Designing a minibinder against a putative AraC family regulator

The surface covered by the binder is a mostly helical patch, rich in serines and arginines, on a putative AraC family transcriptional regulator from Mycobacteriales. The binder has 94 residues and faces this patch with its second and third helices and the loop between them. All structures and all effects on binding described here come from computational prediction, not from experiments.

Target sequence: MGISSFHKQFRAVTAMSPIQYQKRIRLQEARLQLFKRPHDIAAVSHSVGYSSASQFSREYRREFGVAPSADALRMRQEGQATA

Starting binder: SATEELAEKLKELIKKANVSEEDAGFLTAVKNEVLDVVFGPDRLENQPGLSEEERKKEAIDFIKEVFALNLKSSDPNVKKAAEEIKNALIKAVQ

Co-folded model of the target and the binder:
């Protein structure tokens, strides 16, 4: 099975390329890290492998519909309400 | 630079805002994210295919989005600081 055929099969199952899927997993890990460090978004971005905080912020917002800084505050408020 | 001067002005504004350390942390996080995304060297708004007006609108919309929860705070000092920082950042875009 060639690389082109793998990408076609991967996309048919997941509706995304393998590179996009890897970014999705990395962003999900970043969101978990944001619980631990809600005020230092640059540190979270570096912990999951971004060299640019701007790129991290933009890709996070695309994935979750909300910027990391706003998501951190929202999660803090929801965590306090349920605790 | 002008961006560094803006960053310092906003840092002092948060320091003088008479808010809790936690609230100052969230205001700082939002301020820093805007500085990175809108004013930083890797800002997306420099991508080909966007007019200057489109770039400014996207930047202003982003600034309004990230300040929304702080602007709804029950602490009037947090609301005031958020409004002042938001307005300074929007002015800097224009």

Each round applies one or more mutations to the baseline, the best design up to that point, and is judged against it. Mutated residues always belong to the binder, and their partners are marked as the target's.

1. Asn46 lies in the loop after helix 2 and has no steady contact with the target. What does Asn46 to Asp do? It is strongly disfavored by the calculation, which finds no reliable placement for the binder. No listed contact of the old residue explains this, and the starting design remains the baseline.

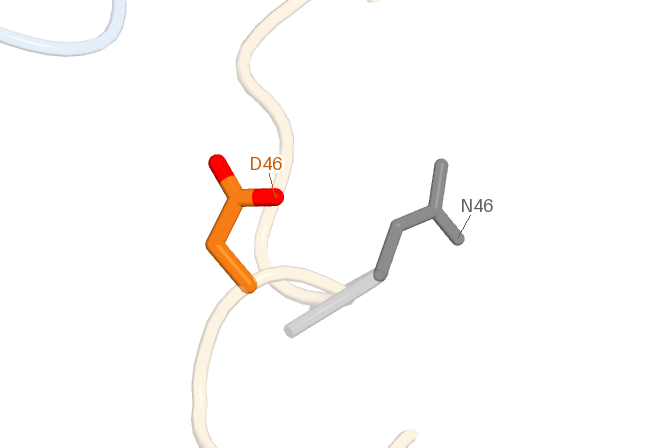
Asn46 to Asp, overlaid on the baseline pose with no target residue near enough to draw; close-ups show old side chains in gray, new ones in orange and target residues in blue. In every panel, a dashed line is a polar contact in that particular model; the text counts only contacts that most of the models share.

2. In helix 2, Glu33 hydrogen-bonds to the target's Ser57 and Ser69, including the Ser69 backbone, and lies against Pro68, while Val37 grazes the target's Ser54 and Ser57. Phe62 in helix 3 rests on the target's Arg61 and Ala67. How do Glu33 to Ser, Val37 to Tyr and Phe62 to Leu fare together? The variant ranks far lower, with no dependable pose. Serine is probably too short to replace the glutamate's bonds, though any of the three could contribute.

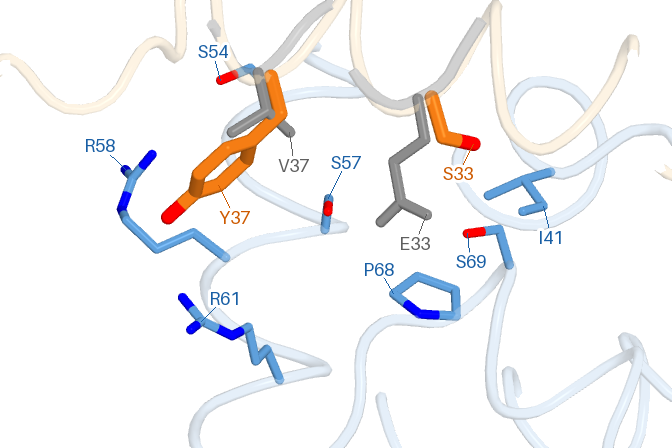
Glu33 to Ser and Val37 to Tyr, overlaid on the baseline pose near the target's Ser54, Ser57, Arg61 and Ser69.

3. Gly25 in helix 2 skims the target's His39, Glu33 bonds to the two target serines, and Glu65 in helix 3 forms a salt bridge with the target's Arg61. What follows from Gly25 to Met, Glu33 to Asp and Glu65 to Asp? Predicted binding is much weaker, and the complex is uncertain. Both aspartates keep the charge but lose a carbon of reach, which may matter, as may the added bulk at 25.

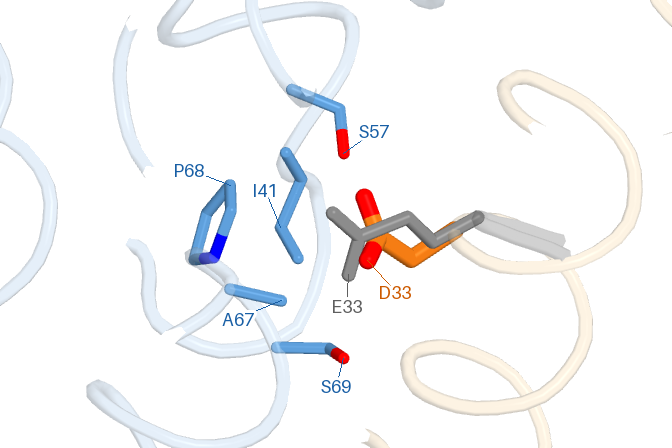
Glu33 to Asp, overlaid on the baseline pose beside the target's Ser57, Pro68 and Ser69.

4. Ser74, in the loop after helix 3, makes no lasting contact with the target. Does Ser74 to Lys change anything? It is predicted to strengthen binding and enters the baseline. The lysine makes no lasting contact either, so the interface offers no direct explanation.

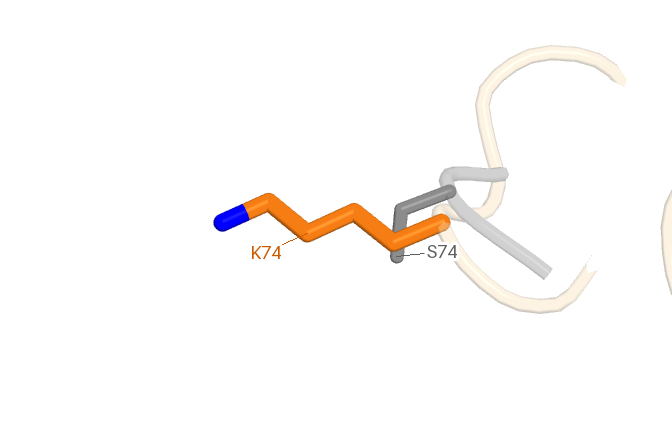
Ser74 to Lys, with no target residue close enough to be drawn.

5. Phe26 in helix 2 nestles among the target's Pro38, His39, Ala72, Leu73 and Arg76. Val30 touches the target's Ser69, and Val37 grazes its Ser54 and Ser57. What is the effect of Phe26 to Thr, Val30 to Ser and Val37 to Tyr? The modelled interaction gets weaker, and the set is dropped. Tyr37 lies against the target's Ser57 and Arg58 and hydrogen-bonds to its Arg61, but Thr26 only brushes the target's His39 and Leu73, and Ser30 hardly reaches its Ser69. Losing the ring's broad packing plausibly outweighs the gains.

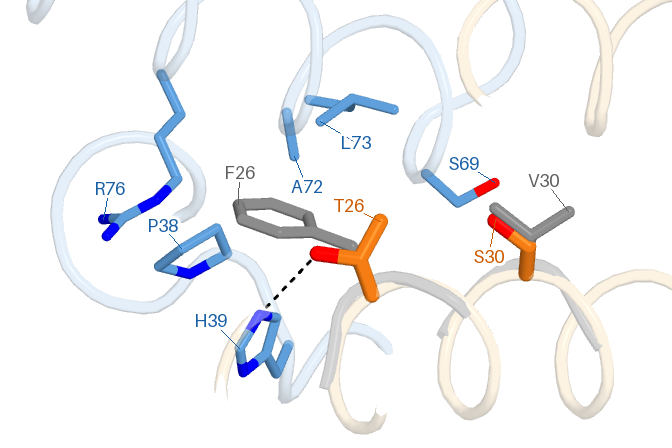
Phe26 to Thr and Val30 to Ser, with the target's Pro38, His39, Ser69, Ala72, Leu73 and Arg76.

6. Glu8 in helix 1 has no steady partner. Glu22 in helix 2 forms a salt bridge with the target's Arg76 and bonds through its backbone to the target's His39, and in this baseline Asn46 leans on the target's Arg58. How do Glu8 to Asp, Glu22 to Asp and Asn46 to Asp rank? They rank higher, and all three are carried forward. Asp8 still has no partner, while Asp22 keeps both links and adds a hydrogen bond to the target's His39. Asp46 bonds to the target's Ser54 and pairs with its Arg58. These polar links may explain the gain, but Asp46 alone fared badly in round 1, so its effect seems to depend on context.

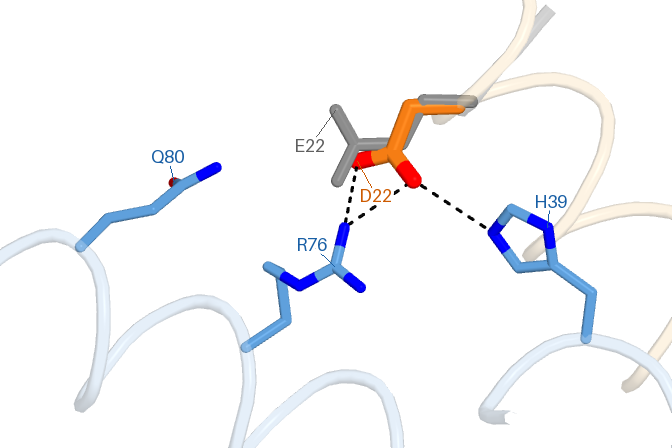
Glu22 to Asp, with the target's His39, Arg76 and Gln80.

7. Val30 sits against the target's Ser69 and Phe62 against its Arg61, while Asn70 in helix 3 just reaches the target's Leu73. What comes of Val30 to Thr, Phe62 to Ser and Asn70 to Ser? The calculation strongly disfavors them and cannot settle on a pose. Removing the ring at 62 is a reasonable suspect, although this round does not isolate it.

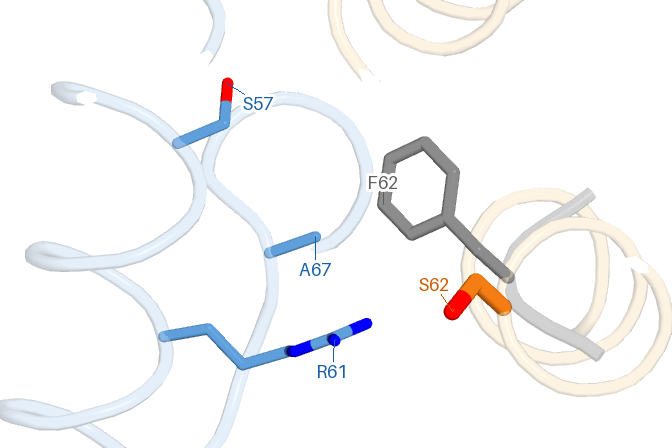
Phe62 to Ser, with the target's Ser57, Arg61 and Ala67.

8. Glu33 bonds to the target's Ser57 and Ser69, Asp36 in helix 2 touches its Ala53, and Phe62 covers its Arg61. Where do Glu33 to Gln, Asp36 to Asn and Phe62 to Trp leave the design? It ranks far lower, without a trustworthy complex. The amides keep their shapes but give up negative charge, and tryptophan needs more room; either change could be responsible.

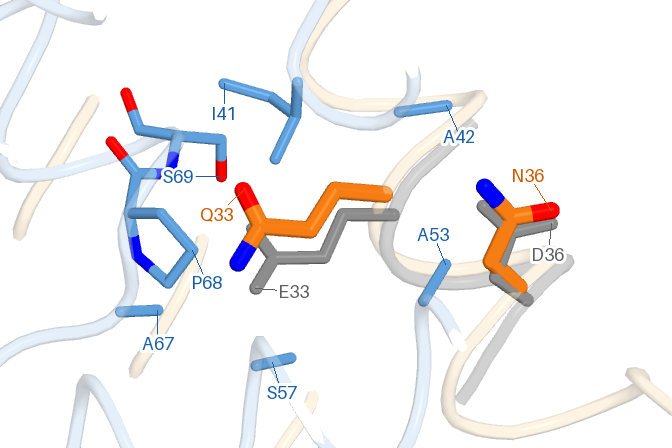
Glu33 to Gln and Asp36 to Asn, overlaid on the baseline pose near the target's Ala53, Ser57 and Ser69.

9. With Glu33 linking the target's Ser57 and Ser69, what does Glu33 to Tyr do on its own? It is predicted to weaken binding greatly, leaving no reliable pose. Here the position is isolated. A carboxylate can accept several hydrogen bonds in a small space, which a bulky ring with one hydroxyl probably cannot match.

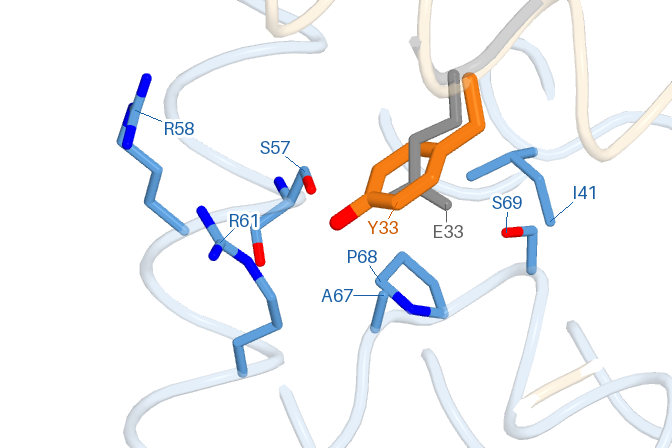
Glu33 to Tyr, overlaid on the baseline pose by the target's Ile41, Ser57, Pro68 and Ser69.

10. Glu21 in helix 2 brushes the target's His39. In the loop, Asp42 bonds to the target's Ser52, and Asp46 to its Ser54 and Arg58. What happens with Glu21 to Leu, Asp42 to Asn and Asp46 to Arg? The modelled interaction gets much weaker, and its geometry is uncertain. Three acids disappear and a positive charge arrives near the target's Arg58, so poorer charge matching is a likely cause.

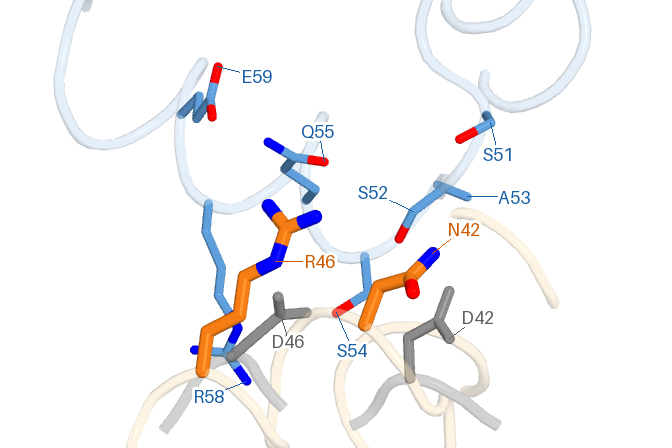
Asp46 to Arg and Asp42 to Asn, overlaid on the baseline pose near the target's Ser52, Ser54 and Arg58.

11. Gln47, in the same loop, lies against the target's Arg58. How does Gln47 to Tyr compare? Predicted binding is weaker, so glutamine stays. The tyrosine finds no steady partner, although the binder's Glu45 now pairs with the target's Arg58. The flexible glutamine may simply fit this part of the loop better.

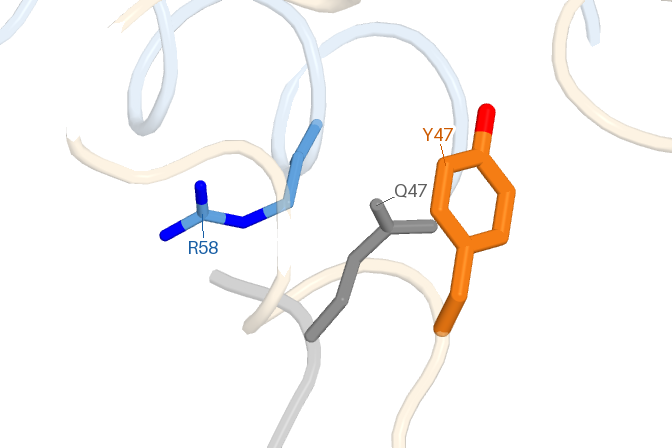
Gln47 to Tyr, with the target's Arg58.

12. Asp22 engages the target's His39 and Arg76, Glu33 holds its Ser57 and Ser69, and Val66 in helix 3 skims its Ala67, Ser69 and Ala70. What do Asp22 to Ser, Glu33 to Gln and Val66 to Pro produce? The variant is heavily disfavored, and no convincing pose emerges. Two interacting charges are removed and proline tends to break helices, so the cause cannot be singled out.

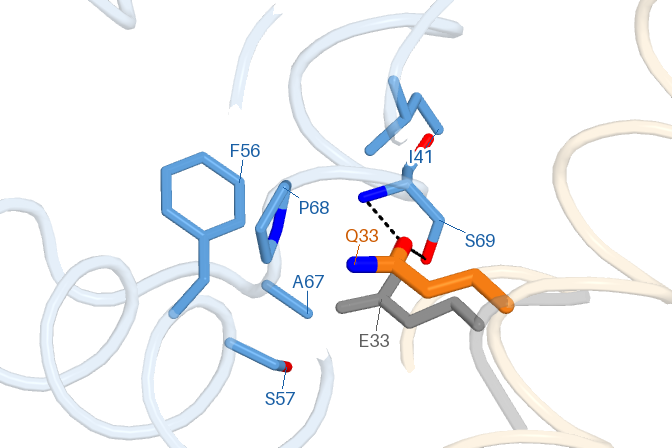
Glu33 to Gln, with the target's Ile41, Ser57, Pro68 and Ser69.

13. Phe62 lays its ring on the target's Arg61. What is the result of Phe62 to Val alone? It ranks lower and is not kept. Valine scarcely reaches the arginine, and new backbone hydrogen bonds elsewhere do not make up for it. A flat aromatic face suits an arginine side chain, which probably explains the advantage over valine.

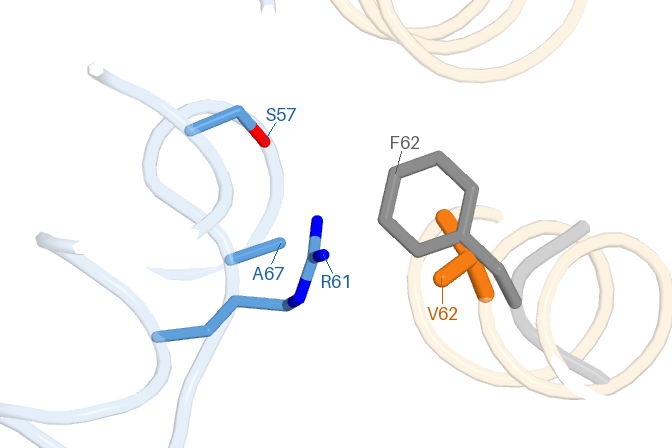
Phe62 to Val, with the target's Ser57, Arg61 and Ala67.

14. Gly25 is just within reach of the target's His39, Phe26 fills the site between its Pro38 and Leu73, and Val37 grazes its Ser54 and Ser57. How does the design respond to Gly25 to Arg, Phe26 to Asp and Val37 to Asn? Predicted binding is far weaker. Arg25 lies on the target's His39, Asp26 bonds to its His39 and Arg76, and Asn37 bonds to its Ser57. However, position 26 loses the target's Pro38 and Ala72, and the binder's Asp22 loses its salt bridge and a hydrogen bond. The new acid seems to take over its neighbour's partners while giving up nonpolar packing.

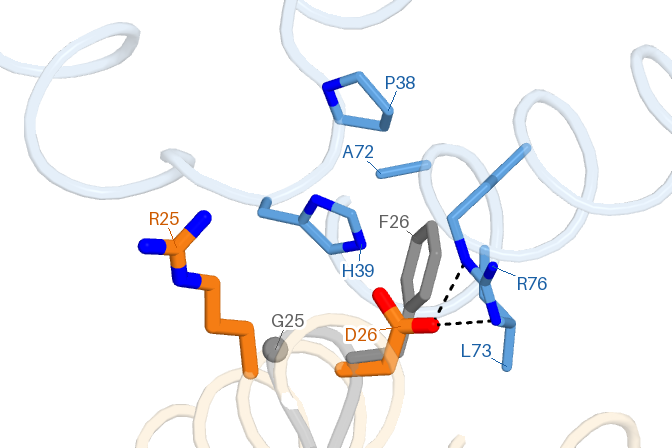
Phe26 to Asp and Gly25 to Arg, with the target's Pro38, His39, Ala72, Leu73 and Arg76.

15. Asp46 hydrogen-bonds to the target's Ser54 and forms a salt bridge with its Arg58. What does Asp46 to Phe bring? Predicted binding is about the same, and the baseline keeps aspartate. The ring lies against the target's Arg58, and the backbone of the binder's Val37 gains a bond to that arginine. These contacts may offset the lost ones, suggesting that an acid is not essential here.

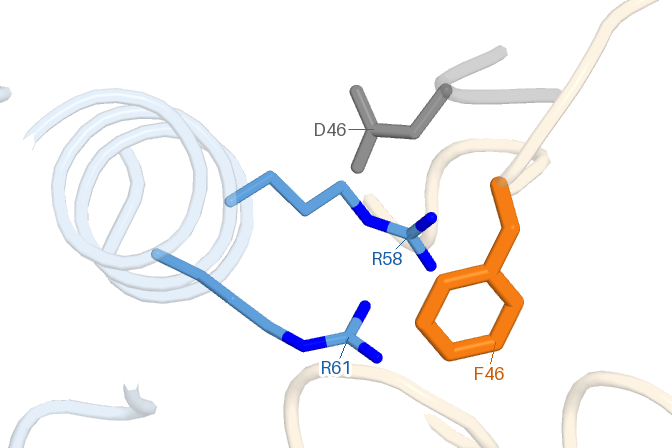
Asp46 to Phe, with the old binder overlaid on the new pose, beside the target's Arg58 and Arg61.

16. Lys9 in helix 1 and Leu44 in the loop have no steady partners, and Val30 touches the target's Ser69. What is the outcome of Lys9 to Tyr, Val30 to Ser and Leu44 to Asp? The calculation favors the set, which joins the baseline. Tyr9 and Asp44 make no steady contact, but Ser30 hydrogen-bonds to the target's Ser69, and the binder's Asp36 and Val37 settle against the target's Ser54. The serine pairing may help, though it did not form in round 5 and cannot take sole credit.

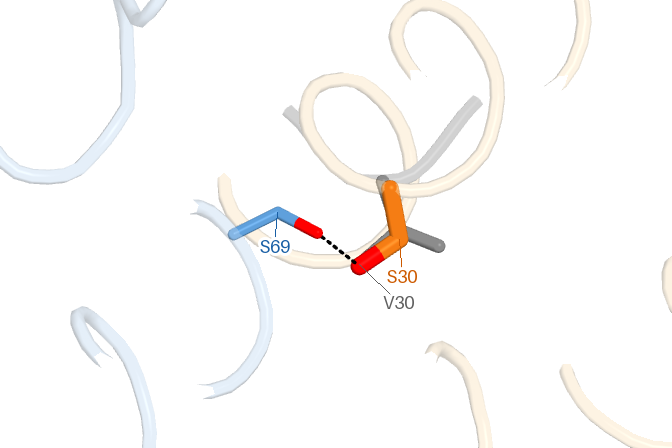
Val30 to Ser, with the target's Ser69.

17. Glu33 still bonds to the target's Ser57 and Ser69 and rests on its Pro68. How does Glu33 to Phe fare in this baseline? The modelled interaction gets far weaker, with no credible pose. Phenylalanine offers no side-chain hydrogen bonds, so the target's hydroxyls and backbone probably go unpartnered.

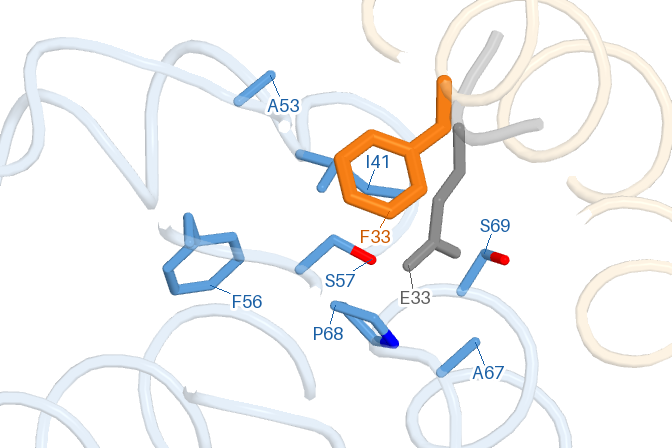
Glu33 to Phe, with the target's Ile41, Ser57, Pro68 and Ser69.

18. Phe26 contacts the target's Pro38, His39, Ala72, Leu73 and Arg76, Asp36 touches its Ser54, and Lys86 in helix 4 has no steady partner. What about Phe26 to Met, Asp36 to Asn and Lys86 to Val? They are predicted to weaken binding and are set aside. Met26 keeps the same neighbours and Val86 gains none, while Asn36 barely meets the target and the binder's Asp42 loses its bond to the target's Ser52. The cost could come from this loosening or from exchanging a rigid ring for a flexible chain.

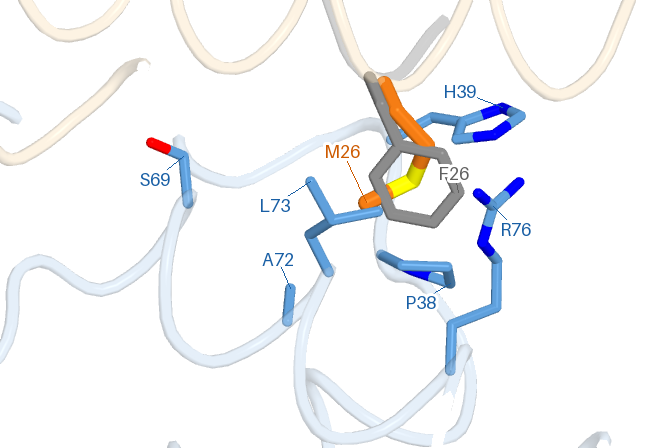
Phe26 to Met, with the target's Pro38, His39, Ala72, Leu73 and Arg76.

19. Asp22 bonds to the target's His39 and Arg76, Glu33 to its Ser57 and Ser69, and Asp42 now to its Ser52, Ser54 and Arg58. What do Asp22 to Leu, Glu33 to His and Asp42 to His do? The variant ranks far lower. Leu22 only rests on the target's Arg76, His33 lies against its Ile41, Pro68 and Ser69 without hydrogen bonds, and His42 has no steady partner. Packing apparently cannot replace these polar links, though their separate shares are unknown.

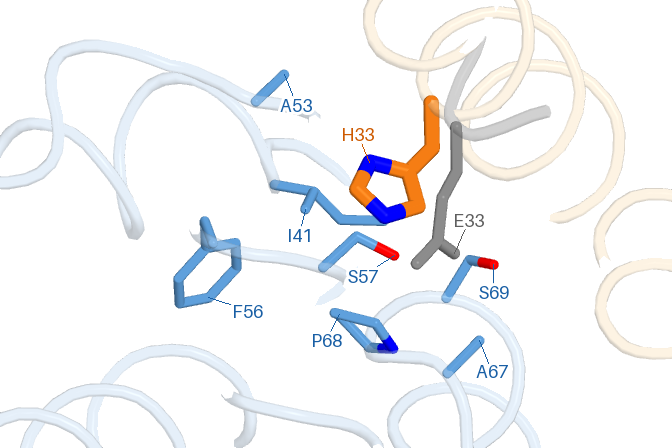
Glu33 to His, with the target's Ile41, Ser57, Pro68 and Ser69.

The best design is the one from round 16, which also carries the mutations of rounds 4 and 6. It ranks far higher than the start, and its interface is predicted with confidence.

Final binder: SATEELADYLKELIKKANVSEDDAGFLTASKNEVLDVVFGPDRDEDQPGLSEEERKKEAIDFIKEVFALNLKSKDPNVKKAAEEIKNALIKAVQ

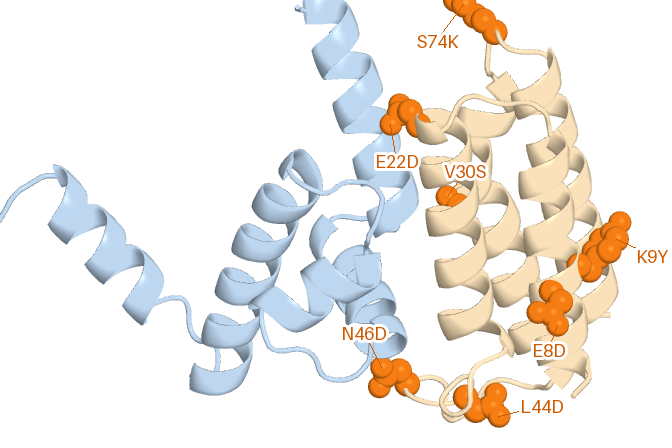
The whole final complex, with the target in pale blue, the binder in pale orange and the side chains that differ from the start as orange spheres.

For this target, the predictions favor acidic and polar groups facing the serines and arginines, supported by aromatic packing. The clearest preference is for Glu33, which reaches the target's Ser57 and Ser69. Every variant that replaces it ranks far lower, although only tyrosine and phenylalanine are tried alone. Phe62 is preferred to valine against the target's Arg61, and Phe26 appears to suit the site around the target's Pro38, Ala72 and Leu73, on evidence from combined mutations.

Around these, the favored design pairs Asp22 with the target's His39 and Arg76, Ser30 with its Ser69, Asp42 with its Ser52, Ser54 and Arg58, and Glu65 with its Arg61. The binder's Leu69 adds nonpolar contact with the target's Leu73 and Arg74. Position 46 is more permissive: aspartate, which ends up paired with the target's Arg62, and phenylalanine rank alike where they are compared. The calculations argue against rings at 33, valine at 62 and tyrosine at 47, and more tentatively against small polar residues at 26 or stripping acids from helix 2 and the loop that follows it.